Substitutions in a minibinder against 4-mercaptohistidine N1-methyltransferase

The target is 4-mercaptohistidine N1-methyltransferase from the PVC group, or possibly one domain of it: MANEGASQVYESDRSLGEYLLFHYGSDDEQFPWQEGPGEALGFPRRSVEELIDWESSVGSALDLGCAVGKSSFVLSEIAQEVVGIDFSKSFIGAAQSILQNGKLCYQYHEEGTRWKEGVVTIEHIPQNLTFEVGDACNLREDMKPFDLLHAANLLCRLPDPMSLLTRLPDLVVPGGQLILTTPFTWLEEFTPREKWLNGEESGRGLIKVLNQSFDLELEKNLPFLIREHRRKFQYTVALGMRWRRRKS

The starting design is a minibinder of 69 residues: MSKRERKKREKEIELEAKRILARLSIEFGVELTKAEYKILLAFAMAKIAAGEDPRKSLREAFEKIKALR

Here is the predicted structure of the unmutated complex.
Amino acid sequence: MANEGASQVYESDRSLGEYLLFHYGSDDEQFPWQEGPGEALGFPRRSVEELIDWESSVGSALDLGCAVGKSSFVLSEIAQEVVGIDFSKSFIGAAQSILQNGKLCYQYHEEGTRWKEGVVTIEHIPQNLTFEVGDACNLREDMKPFDLLHAANLLCRLPDPMSLLTRLPDLVVPGGQLILTTPFTWLEEFTPREKWLNGEESGRGLIKVLNQSFDLELEKNLPFLIREHRRKFQYTVALGMRWRRRKS
Amino acid sequence: MSKRERKKREKEIELEAKRILARLSIEFGVELTKAEYKILLAFAMAKIAAGEDPRKSLREAFEKIKALR
Repeated sequence: MANEGASQVYESDRSLGEYLLFHYGSDDEQFPWQEGPGEALGFPRRSVEELIDWESSVGSALDLGCAVGKSSFVLSEIAQEVVGIDFSKSFIGAAQSILQNGKLCYQYHEEGTRWKEGVVTIEHIPQNLTFEVGDACNLREDMKPFDLLHAANLLCRLPDPMSLLTRLPDLVVPGGQLILTTPFTWLEEFTPREKWLNGEESGRGLIKVLNQSFDLELEKNLPFLIREHRRKFQYTVALGMRWRRRKS
Repeated sequence: MSKRERKKREKEIELEAKRILARLSIEFGVELTKAEYKILLAFAMAKIAAGEDPRKSLREAFEKIKALR
């Protein structure tokens, strides 16, 4: 128990710093080398801007699985109201601090025993954004449908992906947008094997379920980079999708 | 400027133009038609590419569009 507690605290602090860097770090802080996959930087912003239908106006938006909140801040630039929801109290606490103070200091790993200081700074604190802790598999009952629902890299982290997928038609207004990204990284620590969206490809399983209520409008690969330390990076290619909620 | 850098700049110009239009649509409470969007996007992109700020002209356009609704 003591070893598990220390491990959980260590992993929580490391994850928070990595995600704050991933969401808010400068390009040079995220990738300090001259050459490399620059197109993988800025994923939280790209997951919104490269997938949304810019011609549709957005009254309300939900950022589900928002982590430390960068995609929610991006959504606040294009929607009248935004709610960001994440299961992690640690991530939401950070997002709320950024929203309240416009600023947050954090640490990220450089090499060995060396850590660097990062500072999140936002130029304008939005008045149309809130963050709350919540479970995507069991969202609060008074939640009204949204004009846009954004969920980046969330599905494979849920204990029951189908519980969310079957509720999505009730969470997106007729004619509204559903924006999803997923790398299809299934792990039993998050999702029991029998609940993986298995078919010959996970993409086909997801598409089959969503086609019941949504029309696919856009599909593209979205690479992303998460820095572990100065010399080690997780490079992943998520599938990004925009779906349109059918009106009938 | 390399081919890669030129493509990156063109994409950044388009996204900046789109952001400006989205923010103005919220500010004025106007949903642009497809025709209006196409014209205003092309205008915004041309101004940004020329190193000019499209916001003043775009506000004037949104004012006229809102008045016609």

The site combines helical target residues (Arg45, Glu49 and Ser76 to Ile78) with loop residues (Trp54 to Gly59, Ala79, Gln80 and Asn128). From the binder's first helix, Lys11, Arg19 and Arg23 form salt bridges with target Glu50, Glu49 and Glu77, respectively. Binder Lys18, Arg19 and Ala22 lie against target Trp54, and Ala22 and Ile26 meet target Ile78. Further along the binder, Glu31 in the loop hydrogen bonds to target Ser57, and Tyr37 in the second helix rests on target Glu55.

All structures here are predicted, and each gain or loss is computed from them rather than measured. Every round starts from the baseline, meaning the best design so far.

Round 1 tries R23F in the first helix and gives a predicted loss. Arg23 lies against target Glu77 and pairs with its charge, whereas phenylalanine finds no lasting contact. The bridge from binder Lys11 to target Glu50 also disappears. A neutral ring is probably a poor partner for this acidic spot.

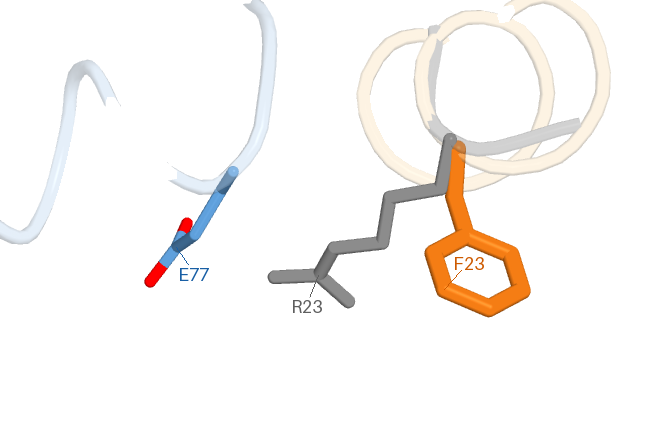
R23F beside target Glu77, with the old side chain in gray, the new one in orange and target residues in blue. These views use one predicted model apiece and draw its polar contacts as dashes; a bond that most other predictions lack is treated as absent in the text.

In round 2, R23D brings a large predicted loss. The variant cannot be placed reliably on the target, so its contacts are unknown. Repulsion is a plausible cause, since aspartate puts a negative charge where arginine pairs with target Glu77.

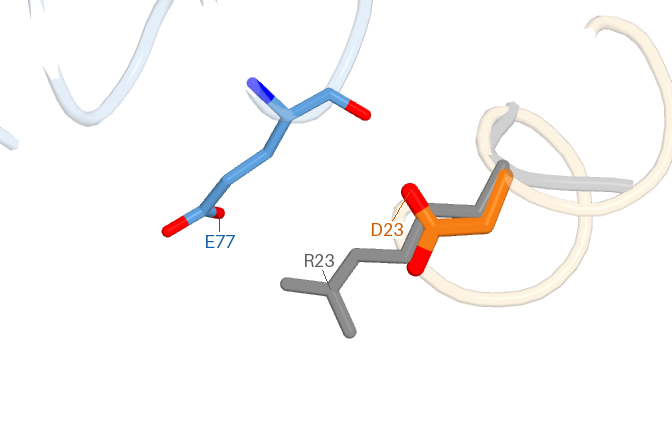
R23D near target Glu77, with the variant laid onto the earlier design's pose.

K34R, in the second helix, comes out of round 3 as a predicted loss. Lys34 only grazes target Glu55, while arginine forms a salt bridge with it. That looks favorable, so the contacts do not explain the result.

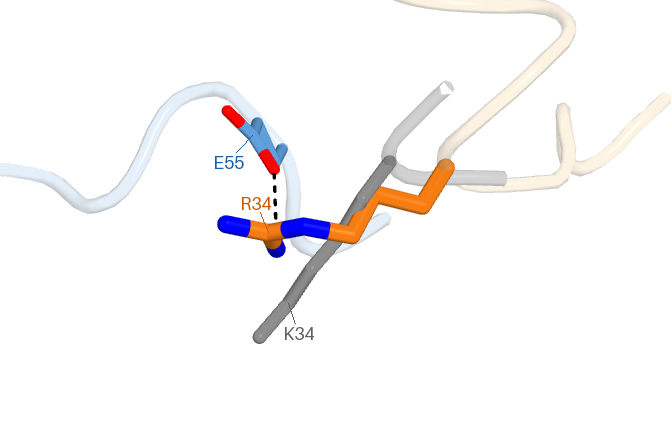
K34R and target Glu55.

Round 4 tests R23Y, and the predicted loss is large. No dependable binding arrangement emerges. Like phenylalanine, tyrosine lacks the charge to pair with target Glu77, though it is unclear why it fares so much worse. The baseline keeps Arg23.

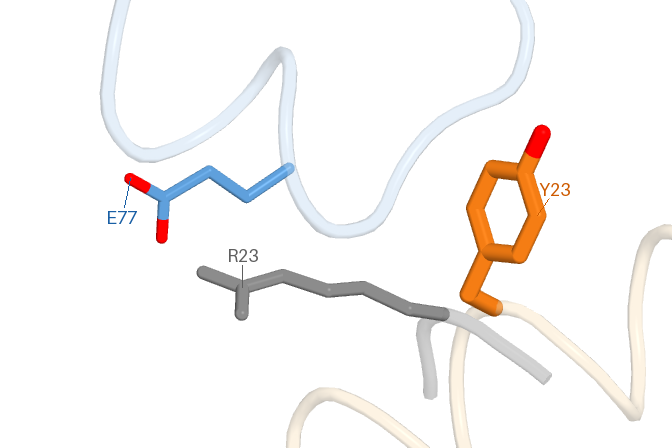
R23Y next to target Glu77.

With R19K in round 5, predicted binding is about unchanged. Lysine keeps the salt bridge to target Glu49 and the contact with Trp54, and it remains near the like charge of Arg45. It adds a bridge to target Glu77, and contacts appear elsewhere, while binder Lys11 loses its bridge. Either positive side chain seems to serve, and Arg19 stays.

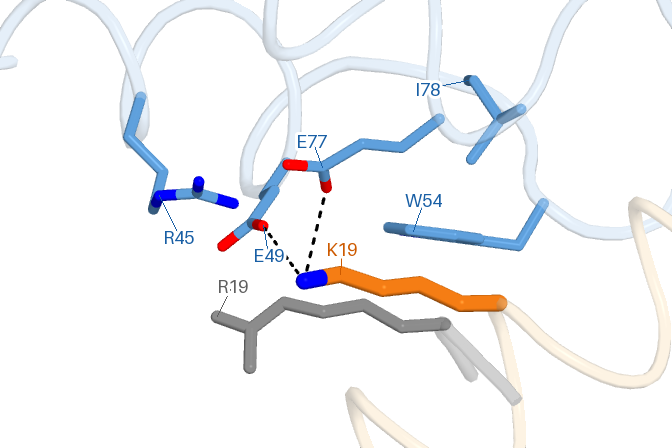
R19K among target Arg45, Glu49, Trp54, Glu77 and Ile78.

Round 6, I26V, leaves the prediction essentially level. Valine is one carbon smaller but touches the same target residues, Ile78 and Ala79, from the first helix. The bridge from binder Lys11 again drops out. The substitution is not carried forward.

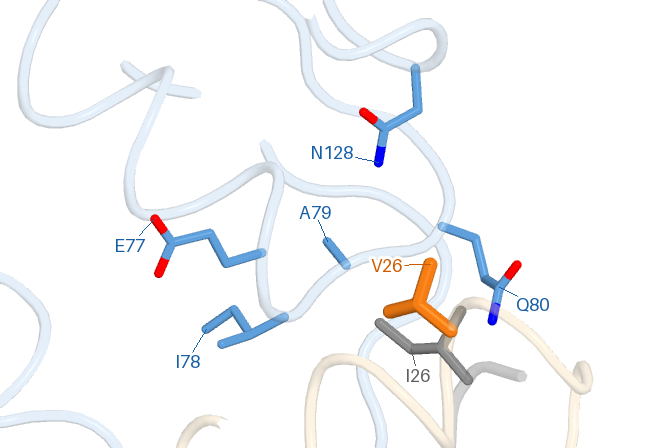
I26V with target Glu77 to Gln80 and Asn128.

Reversing a charge with K11E in round 7 makes no appreciable predicted difference. Lys11 pairs with target Glu50 but also sits near the positive target Lys220, and glutamate makes no persistent contact. The original attraction and repulsion may roughly cancel.

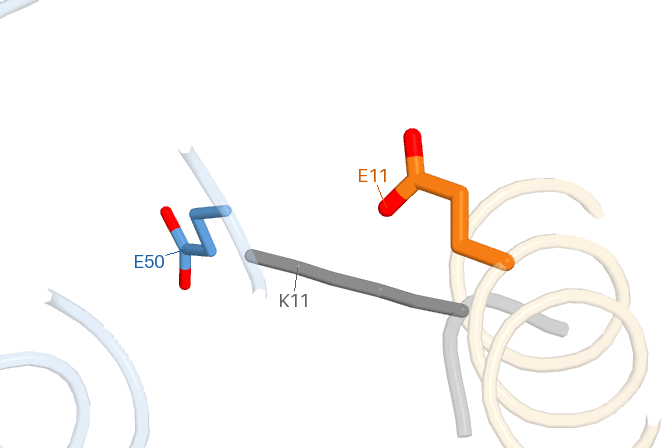
K11E and target Glu50.

Round 8 makes the same position neutral with K11N, for neither a predicted gain nor a loss. Asparagine does not engage the target either. Elsewhere, binder Arg23 gains a hydrogen bond to the backbone of target Ser76, and binder Glu31 loses its bond to target Ser57. Lys11 stays, although its salt bridge appears dispensable.

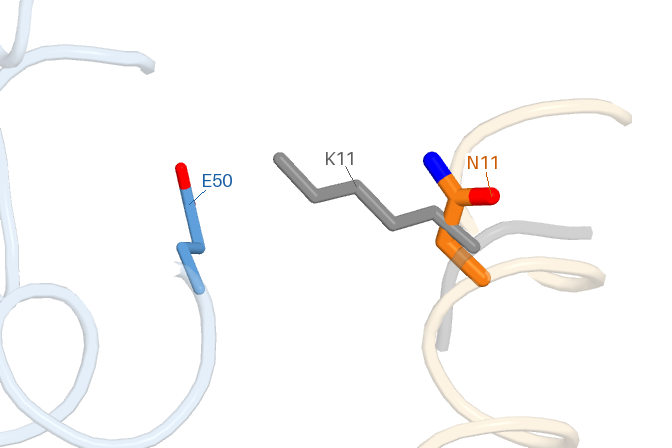
K11N and target Glu50.

Y37I yields a predicted gain in round 9. Isoleucine rests on target Glu55 as tyrosine does, and the differences lie elsewhere. Binder Leu15 now meets target Glu49, binder Glu31 meets target Gln80, and the backbone of binder Leu32 hydrogen bonds to target Ser57. The binder gives up the Lys11 bridge, the Glu31 hydrogen bond and Ala22's contact with target Trp54. The smaller nonpolar side chain may let the binder settle differently, and Ile37 enters the baseline.

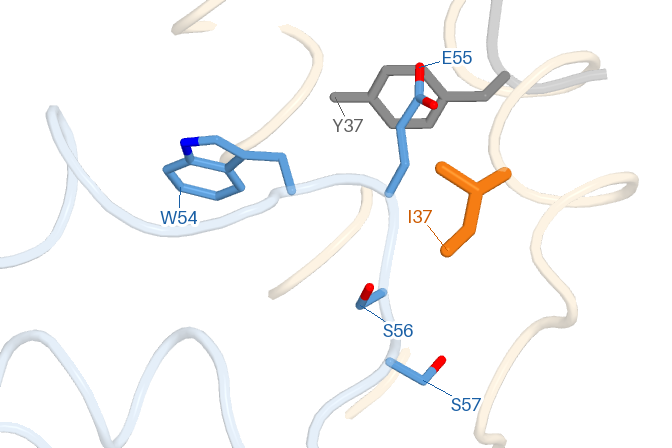
Y37I beside target Trp54 to Ser57.

Round 10 follows with I37K, a large predicted loss. Lysine trades packing on target Glu55 for hydrogen bonds to the backbone of Trp54 and Glu55, and the contacts just gained by binder Leu15, Glu31 and Leu32 vanish. Despite the nearby acid, this position seems better served by nonpolar packing than by a positive charge.

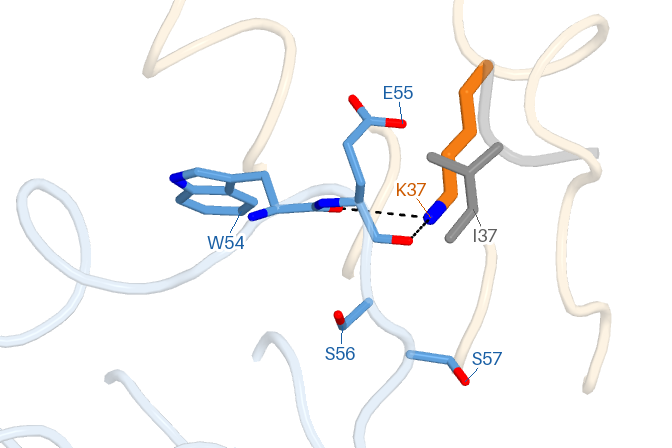
I37K beside target Trp54 to Ser57.

Round 11 repeats I26V, now alongside Ile37, and produces a large predicted gain. Where isoleucine touches target Ile78 and Ala79, valine touches Glu77 and Ile78. Binder Arg23 gains a backbone-to-backbone hydrogen bond with target Glu77, and binder Ser25 gains a hydrogen bond to target Gln80, suggesting that the smaller residue lets the helix approach more closely. The same substitution is neutral in round 6, so its benefit appears to depend on Y37I. Val26 joins the baseline.

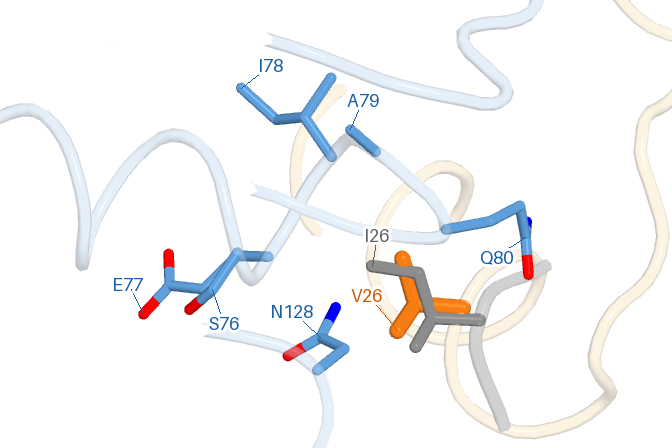
I26V with target Ser76 to Gln80 and Asn128.

For S25Y in round 12, the result is a predicted loss. Tyrosine keeps the backbone hydrogen bond to target Gln80, spreads over Ser57, Val58 and Gln80, and bonds to the Val58 backbone. However, serine's side-chain bond is gone, as are binder Arg23's backbone bond and binder Glu31's packing on target Ser57 and Gln80. The ring probably displaces more useful contacts than it supplies.

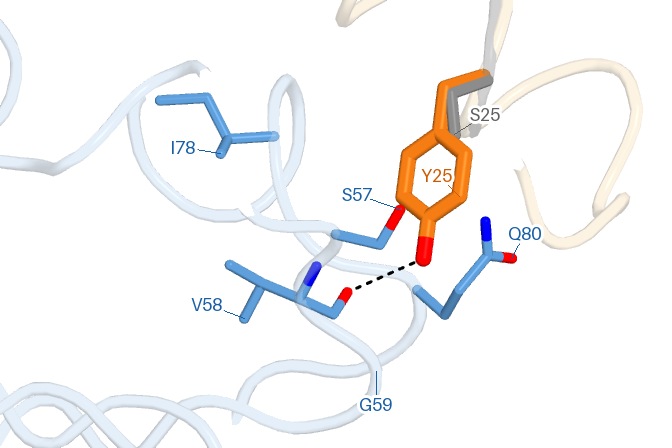
S25Y among target Ser57, Val58, Gly59, Ile78 and Gln80.

Round 13 combines R23K, L32I and I37L and ends in a predicted loss. Lys23 retains the packing and backbone bond with target Glu77 but lacks the salt bridge, and it is no longer close to target Arg45. Ile32 and Leu37 preserve their predecessors' contacts with target Ser57 and Glu55. Binder Lys38 leaves target Glu55, while binder Leu15 reaches target Trp54. The missing bridge is a reasonable suspect, but no substitution is isolated.

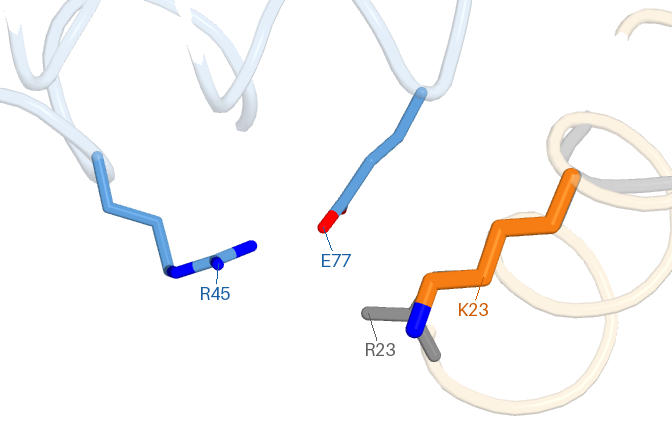
R23K with target Arg45 and Glu77.

Together, V26Y, E31M and L32G cause a large predicted loss in round 14. In the baseline, Val26 sits against target Glu77 and Ile78, and the two loop residues engage target Ser57 and Gln80. The variant has no trustworthy placement. Crowding by tyrosine or a loop loosened by glycine could be responsible, but the three effects cannot be separated.

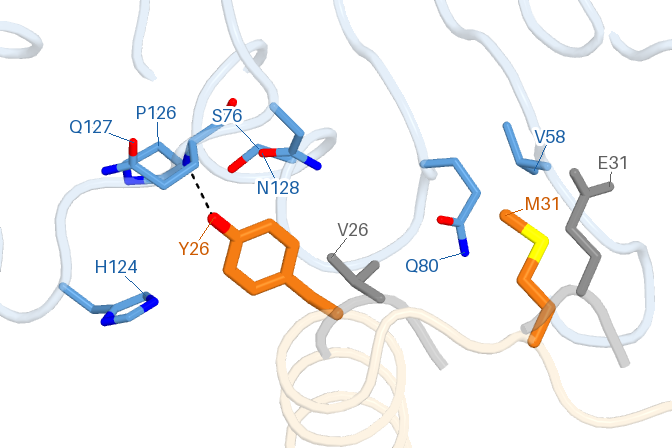
V26Y and E31M with target Val58, Ser76, Gln80, His124 and Pro126 to Asn128.

Round 15 tries K64L in the third helix, and the prediction holds steady. Neither residue has a sustained contact with the target, which fits a position outside the interface. Lys64 stays.

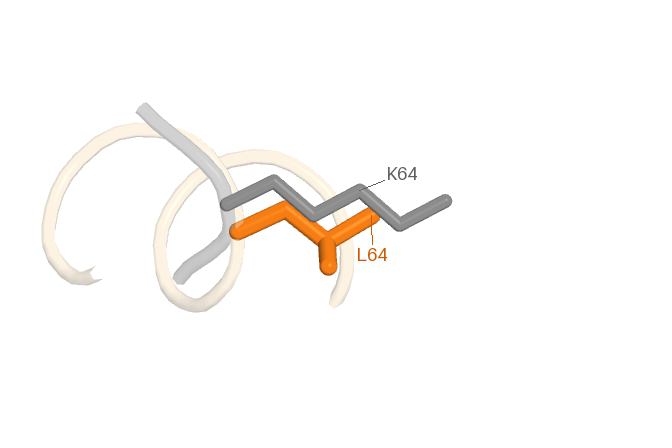
K64L, with no target residue close enough to be drawn.

S25G, E31L and K38R together deliver a predicted gain in round 16. Gly25 gives up serine's side-chain hydrogen bond to target Gln80 but keeps the backbone one. Leu31 covers target Ser57 and Gln80 as glutamate does and also reaches Gly59. Arg38 keeps lysine's packing on target Glu55 and adds a salt bridge. Better loop packing and charge pairing may both help, though none of the substitutions can be credited alone. All three pass into the baseline.

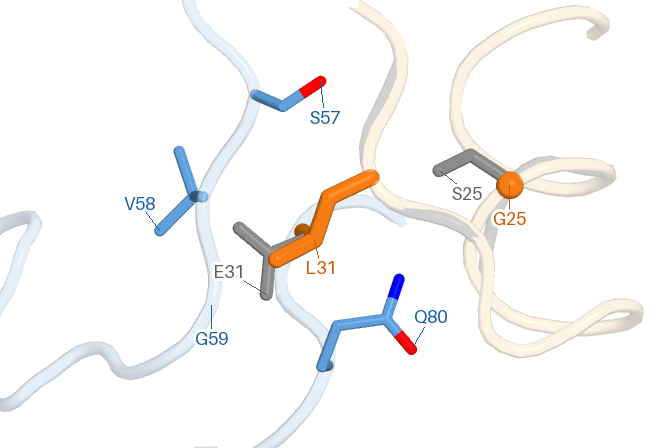
E31L and S25G with target Ser57, Val58, Gly59 and Gln80.

In round 17, L68A has little predicted effect. This third-helix position makes no regular target contact as either leucine or alanine, and the baseline keeps Leu68.

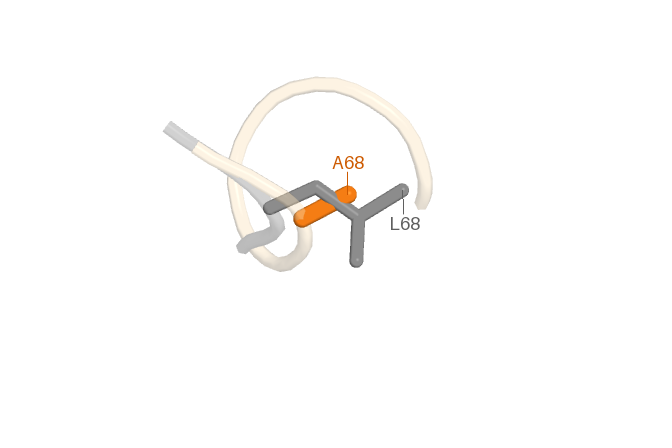
L68A, with no target residue near enough to be drawn.

The best design overall comes from round 16 and carries S25G, I26V, E31L, Y37I and K38R. It shows a large predicted gain over the start, and its interface is modelled with confidence.

Its sequence is: MSKRERKKREKEIELEAKRILARLGVEFGVLLTKAEIRILLAFAMAKIAAGEDPRKSLREAFEKIKALR

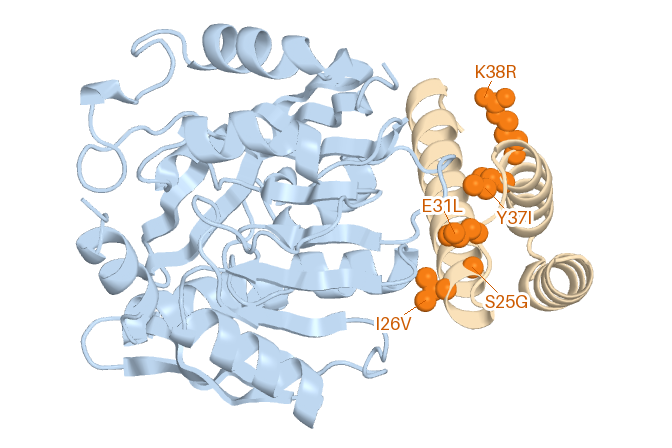
The whole final complex, with the target in pale blue, the binder in pale orange and the side chains that differ from the start as orange spheres.

The predictions favor a binder whose first helix brings positive side chains to the target's acids. Arginine at binder position 23, facing target Glu77, is the clearest preference, while position 19 accepts arginine or lysine opposite target Glu49. Around them, binder Leu15, Lys18 and Ala22 pack against target Glu49, Trp54 and Ile78. Compact, branched nonpolar residues are favored at binder positions 37 and 26: isoleucine against target Glu55 and, with that in place, valine against target Glu77 to Ala79. The binder's backbone also carries the modelled interface, bonding to target Glu77 from position 23, to Gln80 from positions 25 and 30, and to Ser57 from position 32. Binder Gly25, Leu31 and Arg38 are favored as a set.

The predictions argue against aromatic or acidic residues at binder position 23, lysine at 37, tyrosine at 25 and arginine at 34, and they are indifferent to the substitutions tried at 11, 64 and 68. They favor side chains that preserve the backbone hydrogen bonds, and they do not reliably reward an extra salt bridge or a larger ring.